The starting design is a 63-residue minibinder that lays two helices against its target, a cupin type-2 domain-containing protein from Beauveria.

Target sequence: MSTSIPESFKDIADTWAPHLVADVNGQHVKIAKIDGSFVFHSHPDSDELFYVLSGRMTIEFEDREAISMEAGDMYVVRRGVRHCPVADDAQIMLIEAANTINTGDAPVSERTRKVGTRFSRIA

Starting binder: GLKGLSPEQIRKIERLARSFERIARLGLRRLRRDPGSMSPQQIENYRQPLEEILEKIREVIAQ

The two are predicted to dock like this:
């Protein structure tokens, strides 16, 4: 049974709460609703791919120009690069190493989330 | 002064200021749209990134 990403979002209420939808060769494919600003953070040991499924987002950086993204755009934030995702009600996909913690090297906070699981669903 | 900032420092500060403005405007728009809709944690989520940007600006000035 294939996984419907649109259907997977129907039961996701929280923002900034990544949900695992697939595991491919040790990479996690996650989805999240995002709204407002996250926190600046980096992932020292792994890259992170952002793909906008709907809406728009901006990735703010400390040392370079922000990246604006619309639905259908993707961008890879390289390991060690401090960044902060910002959006007004967007849905995104993330591809990242299985051991990635969403707040990365930022202090543990209420934004640090356990990954929810949205594996393939039978309708 | 010093006497003044280098062109590279100015460019960095300008980028950081634009990032600050974007995040702040988003937060203000959220507050105006639904005043009281933000929990203390949601407010902190805007405050922390803004404070980090200000700290980075201070670092650039001190170079």
């Amino acid at each position: 049974m294939s996984t419907s990403i649109p259907e997977s979002f129907k039961d996701i209420a929280d923002t900034w709460a990544p949900h695992l939808v697939a595991d491919v060769n040790g990479q996690h494919v996650k989805i999240a609703k995002i709204d407002g600003s996250f926190v600046f953070h980096s992932h020292p040991d792994s890259d992170e791919l952002f793909y906008v499924l709907s809406g728009r987002m901006t990735i703010e950086f400390e040392d370079r120009e922000a990246i604006s993204m619309e639905a259908g755009d993707m961008y890879v934030v390289r390991r060690g690069v401090r960044h902060c995702p910002v959006a007004d009600d967007a849905q995104i996909m993330l591809i990242e190493a299985a051991n990635t913690i969403n707040t990365g090297d930022a202090p543990v906070s209420e934004r640090t989330r356990k990954v929810g699981t949205r594996f393939s669903r039978i309708a | 002064g010093l006497k003044g900032l280098s062109p590279e420092q100015i460019r960095k500060i300008e980028r950081l200021a634009r990032s600050f403005e974007r995040i702040a405007r988003l937060g203000l728009r959220r507050l105006r749209r639904d005043p009281g809709s933000m929990s203390p944690q949601q407010i902190e989520n805007y405050r922390q990134p803004l404070e980090e940007i200000l700290e980075k600006i201070r670092e650039v000035i001190a170079q």

The first helix faces an acidic surface made mostly of loops. Binder R18, R22 and R30 form salt bridges with target E65, E60 and D35 respectively, while binder R29 and R33 pair with target D88. The second helix gathers P49, E52 and I53 around target F40 and rests N45 against target R111. All structures and binding outcomes here are computed, not measured. Each trial modifies the best design so far, called the reference.

Problem: Binder R22 pairs with target E60, and binder N45 touches target R111. Would the R22K, N45V variant be predicted to bind less well than the reference?

Solution: Yes, far less well, and it has no reliable placement on the target. Lysine keeps the charge with less reach, while valine removes a polar amide. Either replacement could be responsible.

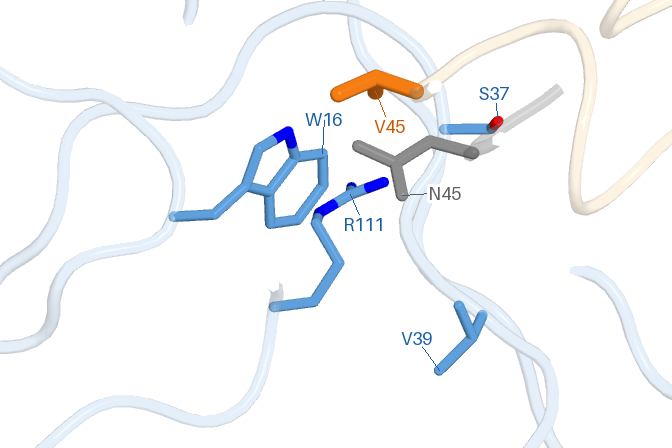
N45V beside target S37 and R111, with the old side chain gray, the new one orange and target residues blue. Dashes in these pictures mark polar contacts in a single prediction; the description keeps to bonds found in a majority of the models.

Problem: Binder R15 lies against target R64 and E65, Q48 against target V39, and P49 against target F40 and C84. Would you expect R15A, Q48L and P49D to loosen the binder's hold?

Solution: Yes, the predicted hold loosens greatly, leaving the new contacts uncertain. Burying aspartate's charge beside a phenyl ring is a plausible cost, though the other replacements may contribute.

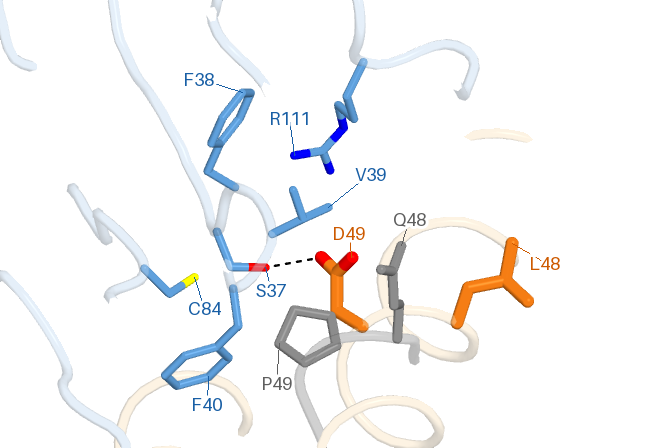
P49D and Q48L near target V39, F40 and C84.

Problem: Binder R15 touches target R64 and E65, and binder I53 meets target F40. Is predicted binding lower or higher after R15S and I53M?

Solution: Lower, with no clear bound arrangement. Serine may offer the target loop too little surface, or flexible methionine may fit the ring less neatly than isoleucine.

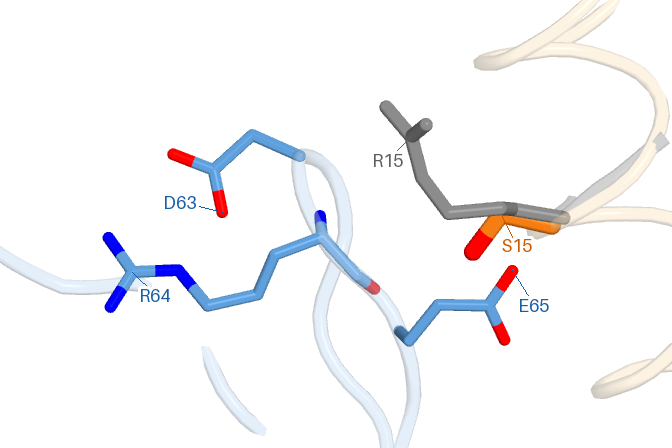
R15S beside target D63, R64 and E65.

Problem: Binder I23 sits on target E60 and V86, and binder P49 on target F40 and C84. What is the predicted binding consequence of I23V with P49L?

Solution: Decline. The variant cannot be placed with confidence. Both replacements are nonpolar, so shape may be the issue: valine could leave a gap, and leucine could crowd its neighbours.

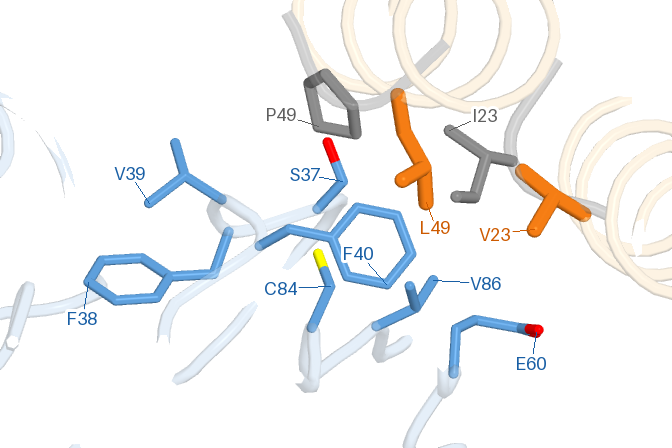
P49L and I23V with target F40, E60, C84 and V86.

Problem: Binder R29 pairs with target D88, Q41 touches target E110, and P49 meets target F40 and C84. In which direction do R29I, Q41F and P49K move predicted binding?

Solution: Steeply downward, and no dependable complex emerges. Removing a salt bridge and bringing charge to a nonpolar patch could both hurt, but their effects cannot be separated here.

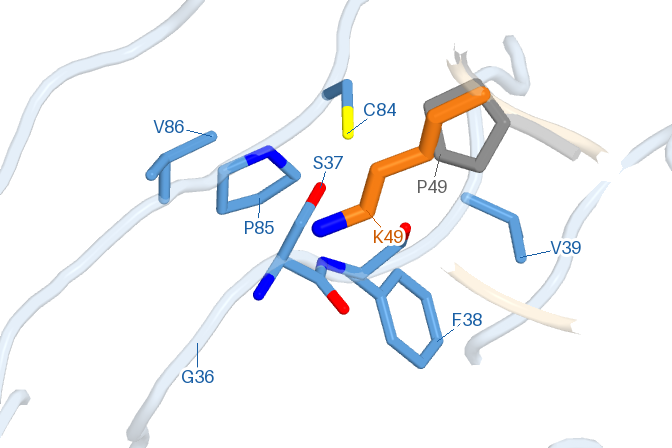
P49K, overlaid on the earlier design's pose, near target S37, F38 and C84.

Problem: Binder S19 hydrogen-bonds to target E60, and binder Y46 covers target G36 and S37. Would the S19E, Y46S variant be expected to bind less well than the reference?

Solution: Yes, predicted binding is much weaker, and the binder's position is unresolved. Glutamate probably repels target E60, while serine cannot supply the broad surface of an aromatic ring.

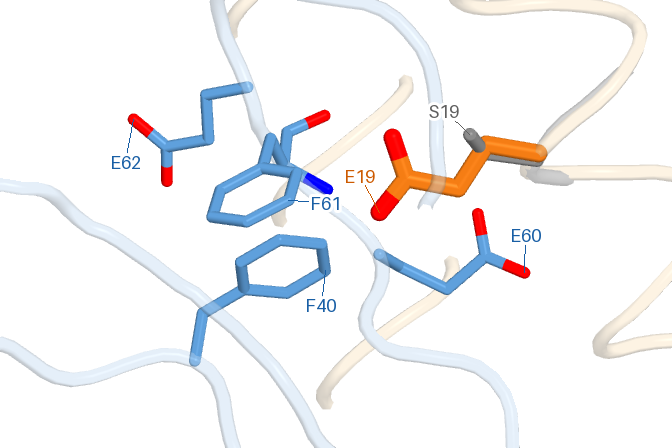
S19E, overlaid on the earlier design's pose, beside target E60 and E62.

Problem: Binder I23 contacts target E60 and V86, while binder R29 and R33 pair with target D88. Would you expect I23Y, R29F and R33F to loosen the hold?

Solution: Yes, the modelled hold loosens sharply, with no trustworthy contacts to inspect. Phenylalanines cannot balance the charge of target D88, and tyrosine may be too bulky for binder position 23.

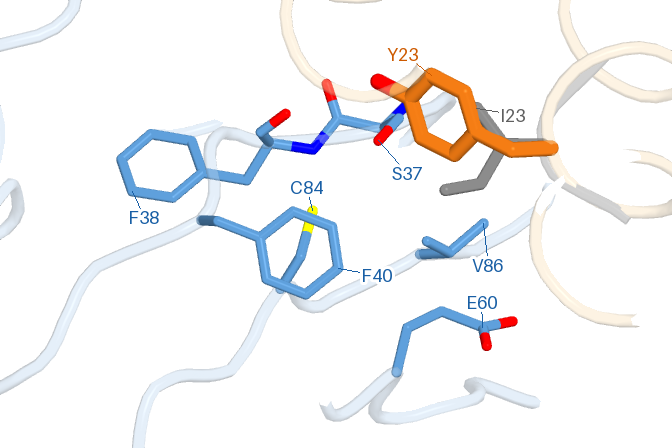
I23Y, overlaid on the earlier design's pose, near target E60, C84 and V86.

Problem: Binder P49 rests on target F40 and C84. Is predicted binding lower or higher after P49G alone?

Solution: Lower. Glycine only grazes target S37 and F38, and binder L26, Q41 and Y46 lose contacts too. Binder E52 gains a hydrogen bond to the backbone of target F40, and binder K56 a salt bridge to target E62, apparently without making up the loss. Position 49 seems to need some side chain, for packing or to limit flexibility.

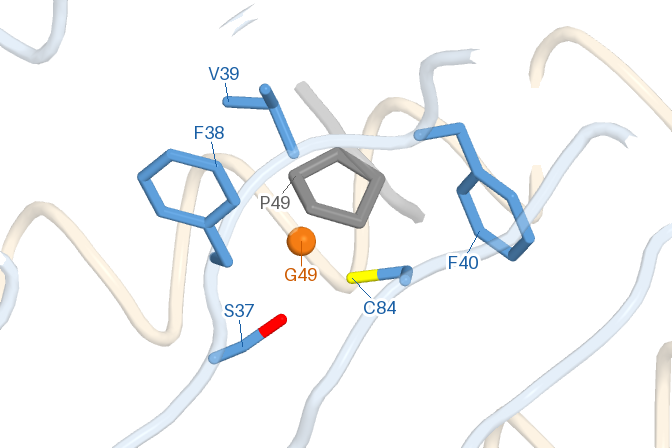
P49G with target S37, F38, F40 and C84.

Problem: The reference is still the starting design, whose R15 lies along target R64 and E65. What verdict describes the predicted effect of R15I on binding?

Solution: Improvement. Isoleucine touches the same target residues, so the contacts alone do not explain the gain. It may preserve the packing while removing a positive charge next to target R64. R15I joins the reference.

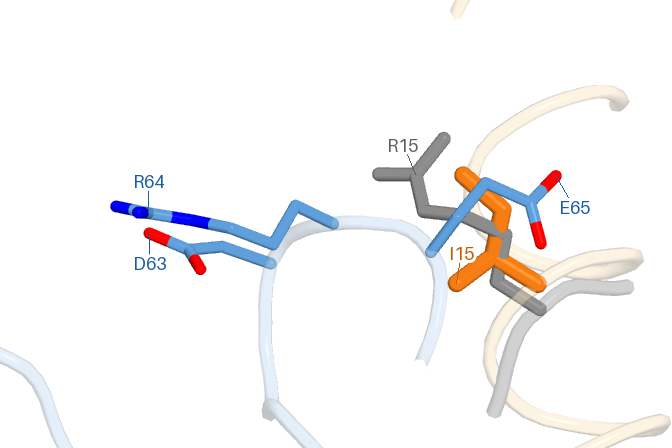
R15I against target D63, R64 and E65.

Problem: Binder E14 has no lasting contact with the target, and binder S19 hydrogen-bonds to target E60. Which way does predicted binding move with E14R and S19A?

Solution: Upward, and both replacements are kept. Binder A19 rests against target E60, while R14 finds no steady partner. Binder R11 gains a hydrogen bond to the backbone of target D63, and binder I15 shifts from target E65 to D63. Binder Y46 and P49 lose touch with target S37 and F40 respectively. Alanine may steady the helix, and arginine may suit the acidic surface from a distance, but neither is tested alone.

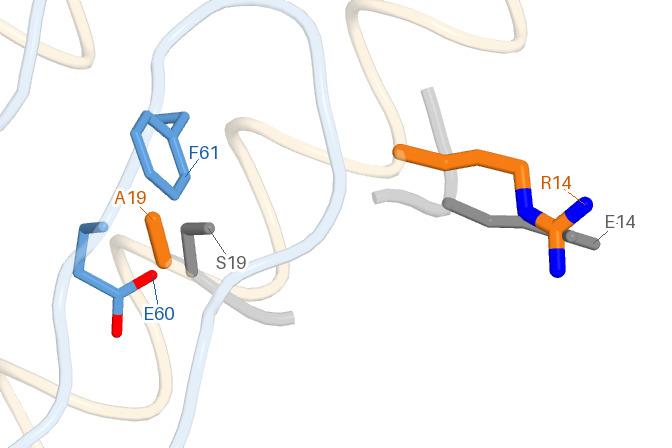
S19A and E14R with target E60 and F61.

Problem: In this reference, binder N45 touches and hydrogen-bonds to target R111, and binder E52 hydrogen-bonds to the backbone of target F40. Would the N45L, E52D variant be predicted to bind less well?

Solution: Yes, far less well, with no settled position on the target. Leucine's side chain cannot hydrogen-bond, and aspartate may be too short to reach the target backbone.

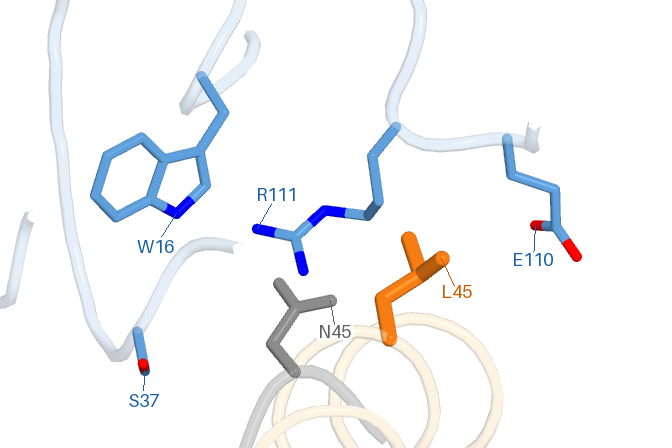
N45L, overlaid on the earlier design's pose, near target S37 and R111.

Problem: Would you expect N45L alone, replacing the binder's amide beside target R111 but leaving binder E52 intact, to loosen the hold?

Solution: Yes, the predicted hold is again far looser and the placement uncertain. N45L is sufficient for a large loss, which leaves the effect of E52D unknown. The likely cause is the missing polar amide, a reading that also fits the earlier variant containing N45V.

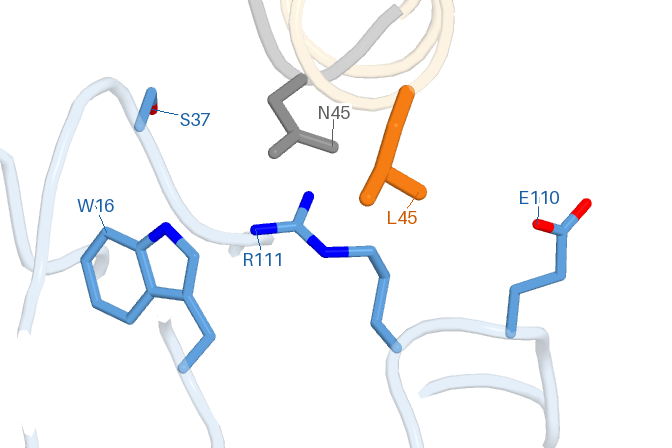
N45L, overlaid on the earlier design's pose, among target W16, S37, E110 and R111.

Problem: Binder R30 forms a salt bridge with target D35, and binder Y46 lies on target G36. Is predicted binding lower or higher after R30K and Y46F?

Solution: Higher, and both carry forward. Binder K30 pairs with target D35 and D88, and binder F46 covers target G36 and S37. Binder P49 regains target F40, although binder K56 loses a salt bridge to target E62. Lysine may fit better between the acids, or the ring may settle better without its hydroxyl.

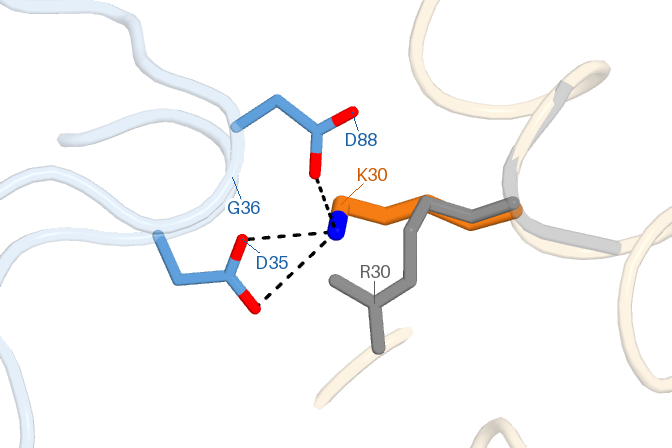
R30K with target D35, G36 and D88.

Problem: Binder I15 touches target D63 and R64, and binder P49 touches target F40. What do I15F and P49M do to predicted binding?

Solution: Decline, and a large one. Both side chains touch more: binder F15 adds target E65, and binder M49 adds target S37, V39 and C84. Yet the hydrogen bonds from binder N45 to target R111 and from binder E52 to the backbone of target F40 disappear. The extra bulk may push these polar groups out of alignment, so more contact need not mean a better fit.

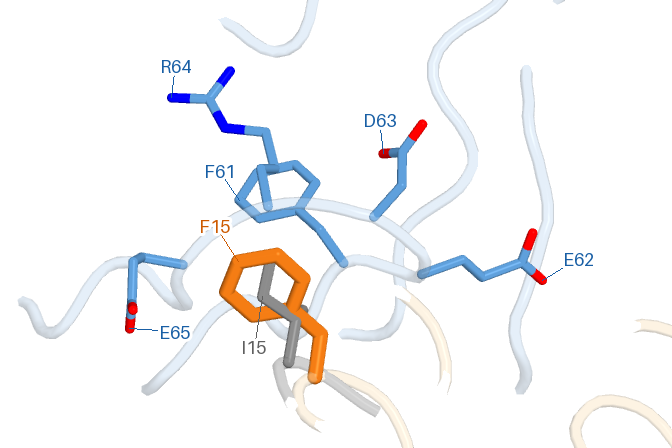
I15F beside target D63, R64 and E65.

Problem: Binder I15 remains against target D63 and R64 in the reference. In which direction does I15K move predicted binding?

Solution: Sharply downward, with no convincing bound arrangement. Despite the nearby acids, lysine may be repelled by target R64 and pack less well. That would fit isoleucine also outperforming arginine here.

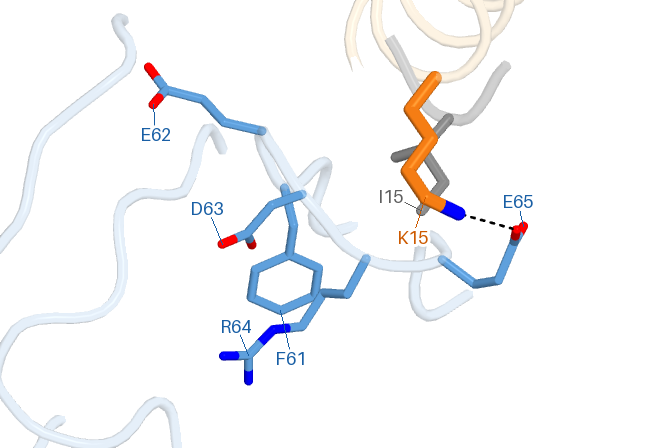
I15K near target E62, D63, R64 and E65.

Problem: Binder E44 has no steady target partner, P49 meets target F40, and K56 touches target E62. Would the E44A, P49A, K56R variant be predicted to bind less well than the reference?

Solution: No, it is predicted to bind better, and all three are kept. Binder A49 retains target F40, R56 forms a salt bridge with target E62 despite approaching target R82, and A44 just brushes target R111. Binder N45 gains a hydrogen bond to the backbone of target S37, while it and binder R22 give up some packing. Alanine may offer a compact fit with better helix geometry than proline, but the new salt bridge or E44A could equally account for the gain.

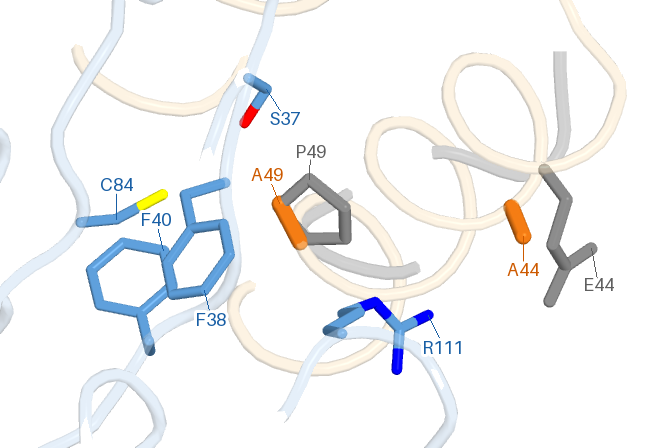
P49A and E44A with target S37, F40 and R111.

This last reference is the best design overall, with predicted binding far better than at the start. It carries E14R, R15I, S19A, R30K, E44A, Y46F, P49A and K56R.

Final binder: GLKGLSPEQIRKIRILARAFERIARLGLRKLRRDPGSMSPQQIANFRQALEEILERIREVIAQ

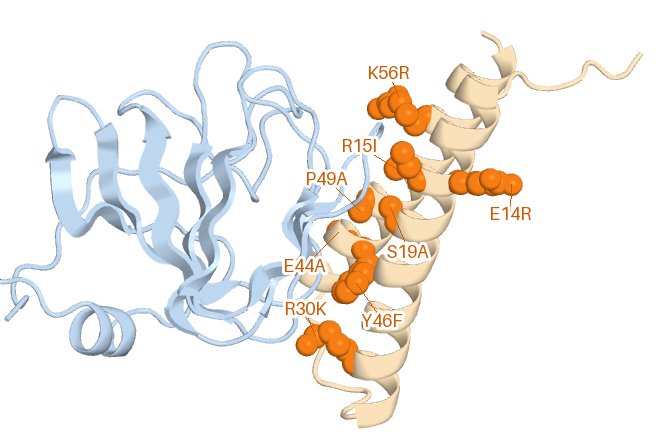
The whole final complex, with the target pale blue, the binder pale orange and side chains that differ from the start as orange spheres.

On the binder's first helix, the predictions favor positive side chains facing the target's acids: R18 at target E65, R22 at target E60, and R29, K30 and R33 around target D35 and D88. Between these sit modest nonpolar residues, I15, A19 and I23. Isoleucine at binder position 15 has the most direct support, beating both arginine and lysine in single replacements.

On the second helix, they favor a small side chain at position 49 alongside I53 against target F40, an aromatic ring at 46 over target G36 and S37, and arginine at 56 near target E62. Binder N45 and E52 supply hydrogen bonds to target R111 and the target backbone.

The predictions argue most directly against positive charge at binder position 15, leucine at 45 and glycine at 49. With less certainty, because the replacements come in groups, they also discourage charge or bulk at 49, an acid at 19, a large ring at 23, and nonpolar substitutes for the arginines that face target D88.